The target is a DUF2241 domain-containing protein from Mobiluncus: MSENATYEQMLAQINPRIGVEYVFASVTQLPPDVEPVALIREPEGITIGVTLEEAARAGLSTADPYTIITLSAPGSLDVVGLNSGIAQVLSSRSIPANIFSGIYHTHIFVPSKLANDAKAVLEDVSGQAKAWLDM

The starting binder is an antibody Fv: VH: EVQLVQSGAEVKKPGESLKISCKGSGYTFTIYWIGWVRQMPGKGLEWMGMINPAFSVTYYSEKFKVQVTISADKSISTAYLQWSSLKASDTAMYYCARGLDGGPEVLEYWGQGTLVTVSS VL: DIVMTQTPLSLSVTPGQPASISCRSSQSFPEMLEFKELHWYLQKPGQSPQLLIYEASKRASGVPDRFSGSGSGTDFTLKISRVEAEDVGVYYCMQTDQLPHTFGQGTKVEIK

Numbering is sequential along each chain. Binder residues are marked VH or VL, and unmarked residues belong to the target.

At the site, VH meets a helical surface including Gln9, Met10, Gln13 and Leu133, along with the loop residue Pro74. Both chains reach Tyr104 in another loop and form salt bridges with Arg17 on a strand. Every structure and outcome here is computed, and none has been checked by experiment.

## Step 1: CDR-H3, L1 and L3

The changes are VH Gly102→Pro + VL Met32→Leu + VL Leu99→Trp. The glycine grazes Gln13, the methionine brushes Val20, Tyr22 and Val37, and the original leucine rests on Tyr104. The variant scores below the starting design, which remains the incumbent, or best so far. No reliable pose emerges to explain why.

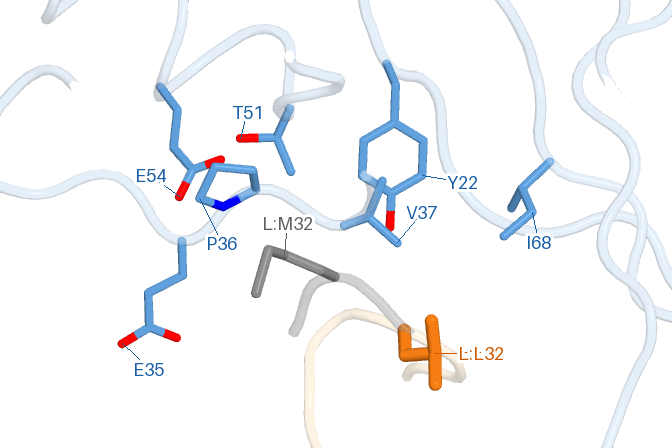
VL Met32→Leu is overlaid on the earlier pose near Tyr22 and Val37, with the old side chain gray, the new one orange and target residues blue. Only one of the repeated predictions is pictured each time, with dashes for its possible hydrogen bonds; a bond that most other predictions lack is treated as absent in the text.

## Step 2: Near Gln9 and Tyr104

In VH Thr30→Glu + VH Ala54→Val + VL Leu99→Val, the outgoing threonine skims Gln9 and Gln13, the alanine sits against Gln9, and the leucine meets Tyr104. Predicted affinity is lower. The placement is uncertain, but branched valine may crowd Gln9 where alanine fits.

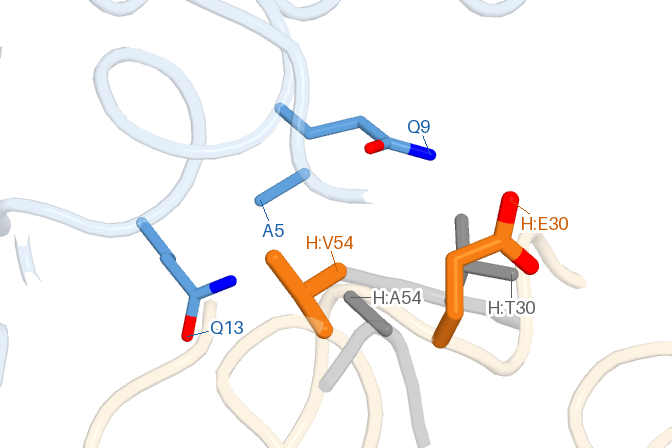
VH Ala54→Val and VH Thr30→Glu appear beside Ala5, Gln9 and Gln13.

## Step 3: Ring side chains

Next comes VH Phe55→Tyr + VH Gly102→Pro + VL Leu99→Trp. The phenylalanine lies against Met10 and Pro74, the glycine grazes Gln13, and the leucine contacts Tyr104. The modelled interface improves greatly, and this variant becomes the incumbent.

VH Tyr55 keeps the old contacts and adds Ala5, Gln13, Ala73 and Val79. VH Pro102 packs against Gln13 as VH Ile31 releases it, VL Trp99 stays on Tyr104, and VH Glu105 gains a hydrogen bond to Ser72. Only the tyrosine separates this variant from step 1, so it makes the difference in this background. Its hydroxyl-bearing ring plausibly suits a patch of mixed polarity.

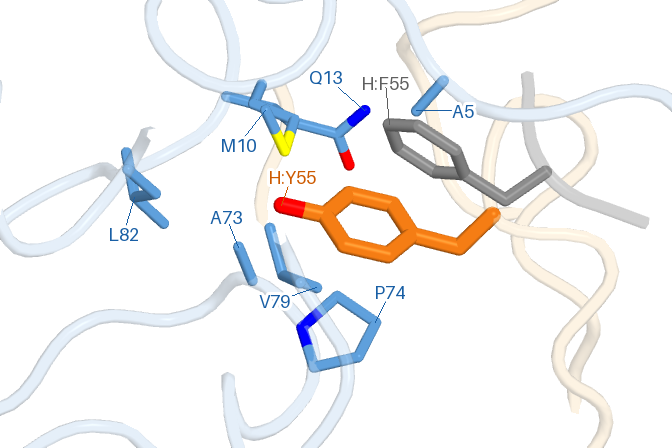
VH Phe55→Tyr is shown among Ala5, Met10, Gln13 and Pro74.

## Step 4: Added aromatics

This step makes VH Thr28→Phe + VH Gly103→Tyr + VL Met32→Tyr. The threonine lightly touches Leu133 and Asp134, and the glycine Asn15 and Ser72. The methionine now contacts Val37, Ile68 and His107, with a backbone hydrogen bond to Val20. The result is a much poorer predicted binder with no dependable pose. The added rings may need more room than these sites offer.

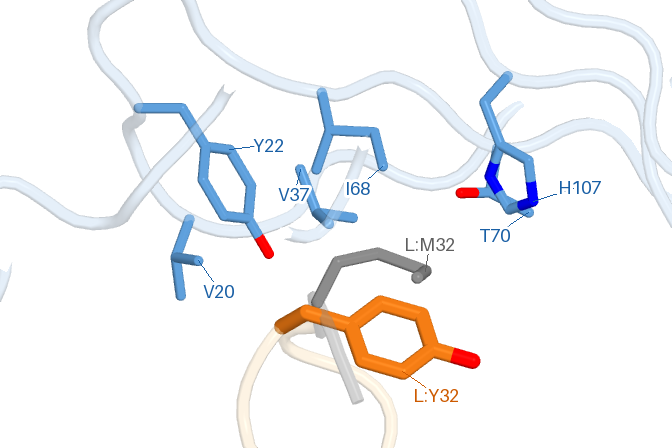
VL Met32→Tyr is drawn with Val20, Val37, Ile68 and His107.

## Step 5: Across the VH loops

Consider VH Tyr32→Arg + VH Tyr59→Phe + VH Glu105→Tyr. VH Tyr32 grazes Lys130, VH Tyr59 leans on Tyr104, and the glutamate pairs with Arg17 while hydrogen bonding to Asn15 and Ser72. The variant scores far below the incumbent and cannot be placed reliably. Removing an acid and adding a base may be unfavorable near Arg17 and Lys130.

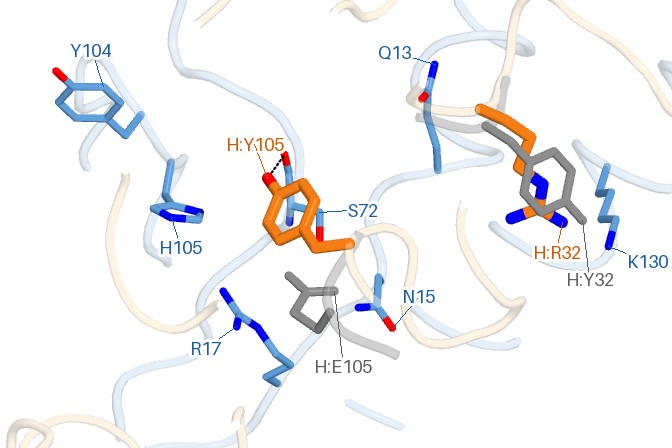
VH Glu105→Tyr and VH Tyr32→Arg appear with Asn15, Arg17, Ser72 and Lys130.

## Step 6: Branched side chains

VH Tyr55→Ile + VL Met32→Leu replaces the ring on Met10 and Pro74 and the methionine beside Val37. Predicted affinity is much lower. The new contacts are unresolved, though isoleucine probably cannot cover the surface that a flat ring spans.

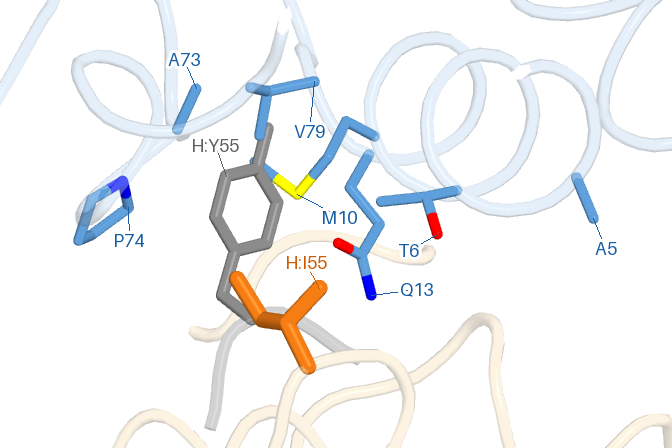
VH Tyr55→Ile is shown near Met10, Gln13 and Pro74.

## Step 7: Hydrophobic exchanges

VH Ile31→Leu + VH Tyr55→Ile + VL Met32→Phe revisits those positions and also alters the isoleucine lying against Gln9, Ala12 and Leu133. The modelled interface deteriorates sharply, leaving no trustworthy pose. Loss of the tyrosine is a likely contributor, although either accompanying change could matter.

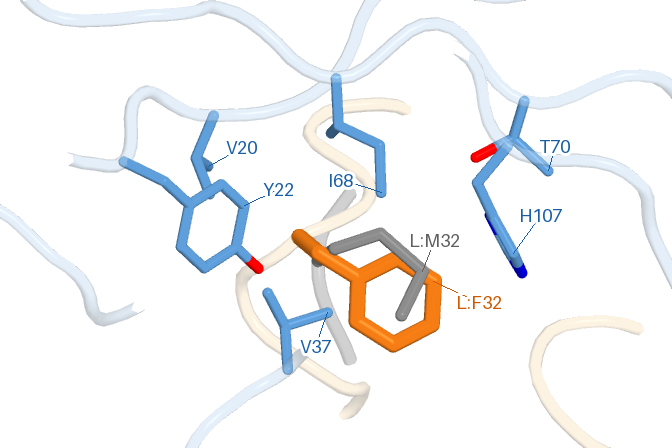
VL Met32→Phe is drawn near Tyr22, Val37 and Ile68.

## Step 8: An amide in CDR-L1

With VH Tyr55→Ile + VL Met32→Asn, the residues replaced are again those facing Met10 and Val37, respectively. This is a far poorer predicted binder, and its pose is unsettled. Aliphatic, aromatic and polar choices at VL 32 all fare badly alongside VH Ile55, which casts suspicion on that shared change.

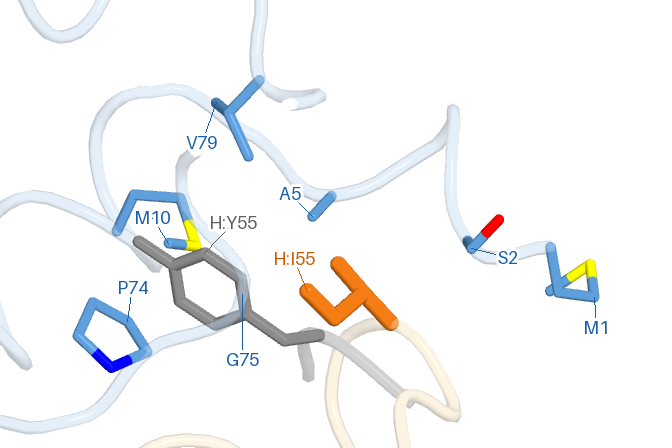
VH Tyr55→Ile appears beside Ala5, Met10, Pro74 and Val79.

## Step 9: Acids and a glycine

The changes are VH Asn52→Asp + VH Pro104→Gly + VL Lys36→Glu. The asparagine hydrogen bonds to Gln13 and contacts Pro74, the proline skims Ser72, and the lysine has no consistent target partner. The variant scores far below the incumbent. No firm pose is available, but aspartate loses the amide's hydrogen bond donor and may bury a charge beside Pro74.

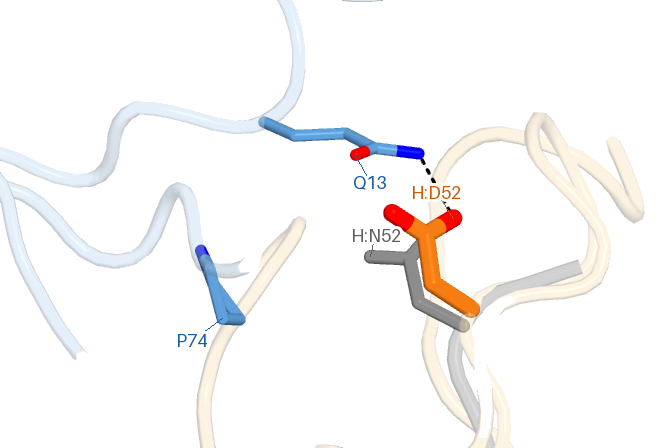
VH Asn52→Asp is shown with Gln13 and Pro74.

## Step 10: CDR-H3 and L1

VH Pro104→Gly + VL Met32→Leu replaces the proline near Ser72 and the methionine against Val37, Ile68 and His107. Predicted affinity is much higher, and both changes enter the incumbent.

VL Leu32 keeps the backbone bond to Val20 without the methionine's packing, and VH Gly104 just reaches Asn15. The VH Gly103 backbone gains a hydrogen bond to Ser72, and VH Ile31 regains Gln13. Meanwhile, VH Glu105 loses its bonds to Arg17 and Ser72, and VH Trp33 leaves Pro74. Glycine's flexibility may let the loop settle better, but neither change is tested alone.

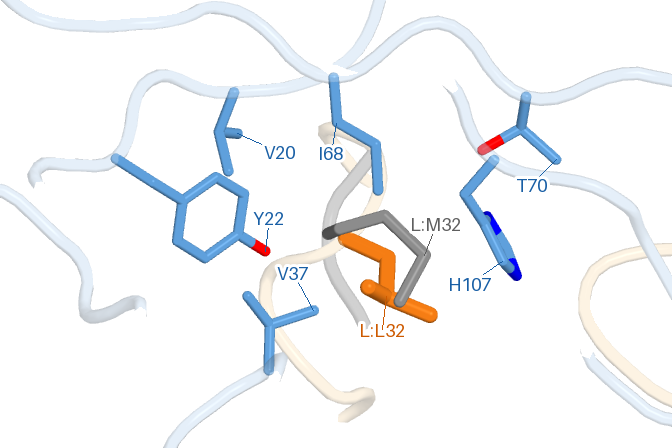
VL Met32→Leu is drawn among Val20, Val37, Ile68 and His107.

## Step 11: CDR-H1 and L1

In VH Ile31→Leu + VL Leu32→Trp, the outgoing isoleucine fits against Gln9, Ala12, Gln13 and Leu133, while the outgoing leucine bonds to Val20 through its backbone. The modelled interface deteriorates greatly. VL Trp32 retains that bond and adds Tyr22, but VH Leu31 only brushes the helices. Moving the side chain's branch point probably loosens the fit.

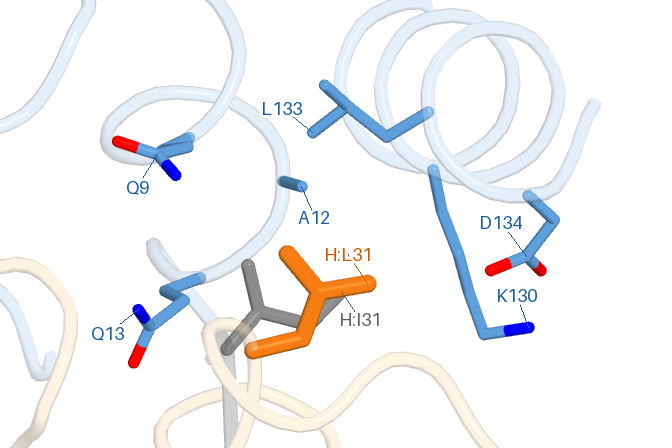
VH Ile31→Leu appears with Gln9, Ala12, Gln13 and Leu133.

## Step 12: Charge within CDR-H3

VH Gly104→Asp + VH Glu108→Ser alters a glycine grazing Asn15 and a glutamate with no lasting target contact. Predicted affinity is about the same, so the incumbent stays. The aspartate likewise grazes Asn15, and the serine makes no steady contact. Elsewhere, added packing on Pro74 may offset losses that include the bond to Ser72.

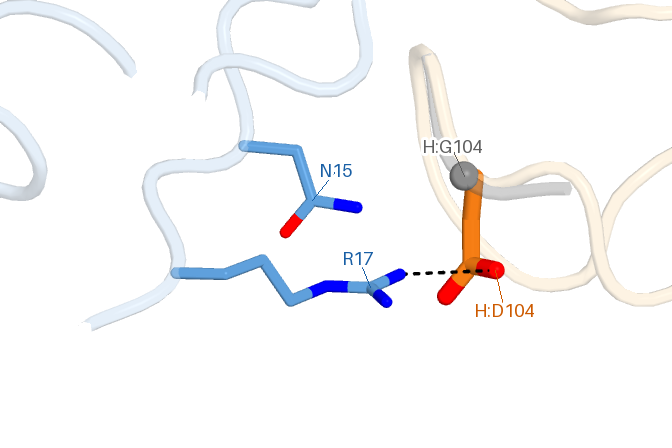
VH Gly104→Asp is shown near Asn15 and Arg17.

## Step 13: Redistributing bulk

Now take VH Tyr32→Trp + VH Tyr55→Leu + VL Leu32→Ser. VH Tyr32 skims Lys130, VH Tyr55 covers Ala5, Met10, Gln13 and Pro74, and VL Leu32 bonds to Val20. The variant is a much poorer predicted binder.

The tryptophan still only skims Lys130, VH Leu55 keeps just Met10 and Pro74, and VL Ser32 loses the backbone bond. VH Pro102 also lets go of Gln13, so thinner packing around that residue may contribute.

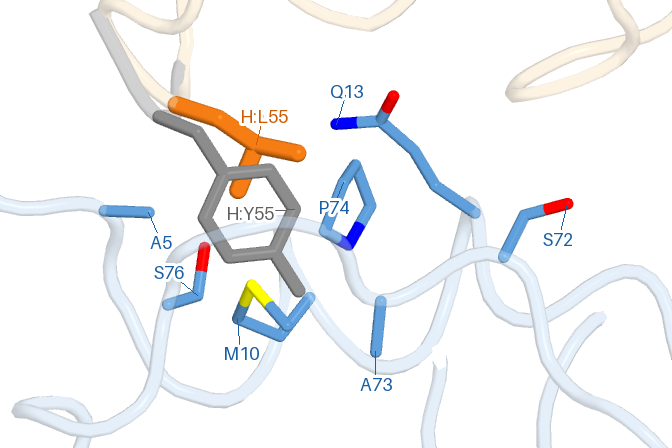
VH Tyr55→Leu is drawn beside Ala5, Met10, Gln13 and Pro74.

## Step 14: Smaller side chains

VH Tyr55→Phe + VH Pro102→Gly + VL Glu31→Asp involves the same tyrosine, the proline against Gln13 and Lys130, and a glutamate brushing Val20, Tyr22 and Thr51. It scores far below the incumbent, with no convincing pose. Both VH reversions trim residues touching Gln13, which may leave that helix poorly held.

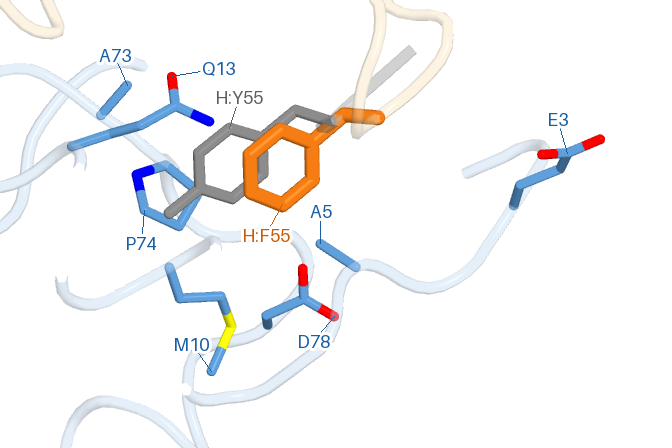
VH Tyr55→Phe appears with Glu3, Met10, Gln13 and Pro74.

## Step 15: Around Gln13

In VH Ile31→Ser + VH Tyr55→Trp + VH Pro102→Ser, every outgoing residue presses against Gln13. Predicted affinity is far lower, and the new contacts cannot be assigned. The serines offer less nonpolar surface and tryptophan may be too large, but these effects cannot be separated.

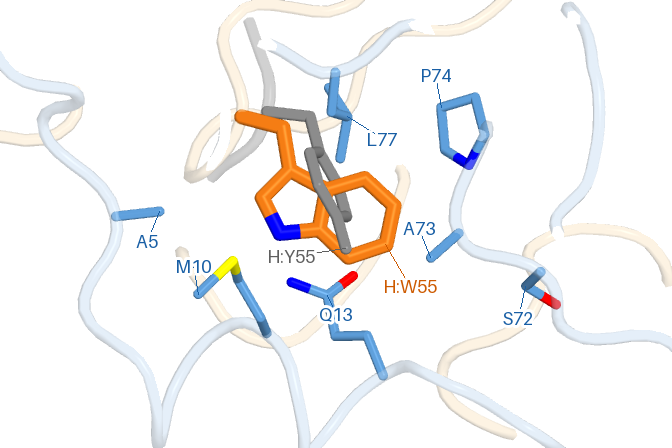
VH Tyr55→Trp is shown among Met10, Gln13, Pro74 and Leu77.

## Step 16: CDR-H2 and L3

VH Tyr55→Phe + VL Trp99→Leu reverts the rings resting on the Met10 patch and on Tyr104. The modelled interface deteriorates. VL Leu99 still meets Tyr104, while VH Phe55 loses Ala5 and gains Ala73. The backbone hydrogen bonds to Ser72 and Val20 disappear, suggesting a shift in how the whole Fv sits.

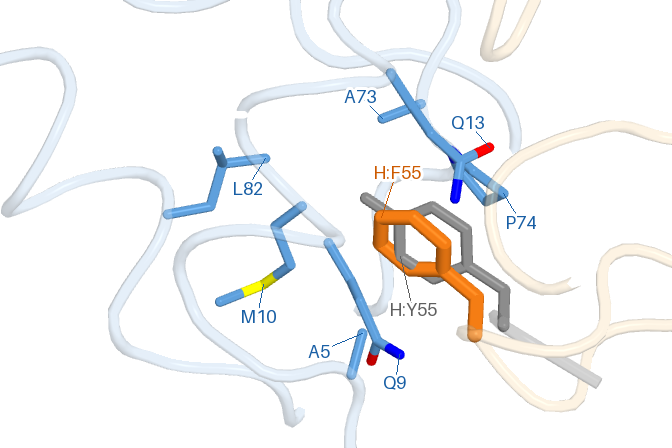
VH Tyr55→Phe is drawn near Ala5, Met10, Ala73 and Pro74.

## The resulting design

The best design carries VH Phe55→Tyr + VH Gly102→Pro + VL Leu99→Trp from step 3 and VH Pro104→Gly + VL Met32→Leu from step 10. It scores far above the start, and its interface is predicted with moderate confidence.

Its sequence is: VH: EVQLVQSGAEVKKPGESLKISCKGSGYTFTIYWIGWVRQMPGKGLEWMGMINPAYSVTYYSEKFKVQVTISADKSISTAYLQWSSLKASDTAMYYCARGLDPGGEVLEYWGQGTLVTVSS VL: DIVMTQTPLSLSVTPGQPASISCRSSQSFPELLEFKELHWYLQKPGQSPQLLIYEASKRASGVPDRFSGSGSGTDFTLKISRVEAEDVGVYYCMQTDQWPHTFGQGTKVEIK

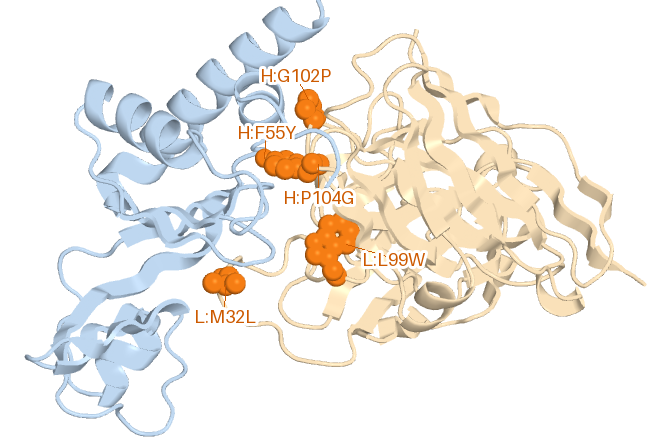
The whole complex shows the target in pale blue and the binder in pale orange, with side chains that differ from the start as orange spheres.

The predictions favor close packing around Gln13. The clearest preference is tyrosine at VH 55, spanning Met10 and Pro74. Isoleucine at VH 31, proline at VH 102 and a neutral, hydrogen-bonding amide at VH 52 also appear favored, though the evidence comes from combined changes.

Elsewhere, the preferred model has backbone hydrogen bonds from VH Gly103 to Ser72 and from VL Leu32 to Val20. It sets the aromatic VH Tyr59 and VL Trp99 against Tyr104, and pairs VL Glu37 with Arg17 and VH Lys74 with Glu3. VH 104 accommodates glycine or, alongside VH Ser108, aspartate.

The predictions argue against aliphatic residues at VH 55, against reshaping or shrinking the side chains around Gln13, and, more tentatively, against bulky aromatics at VL 32 or added positive charge near Arg17 and Lys130.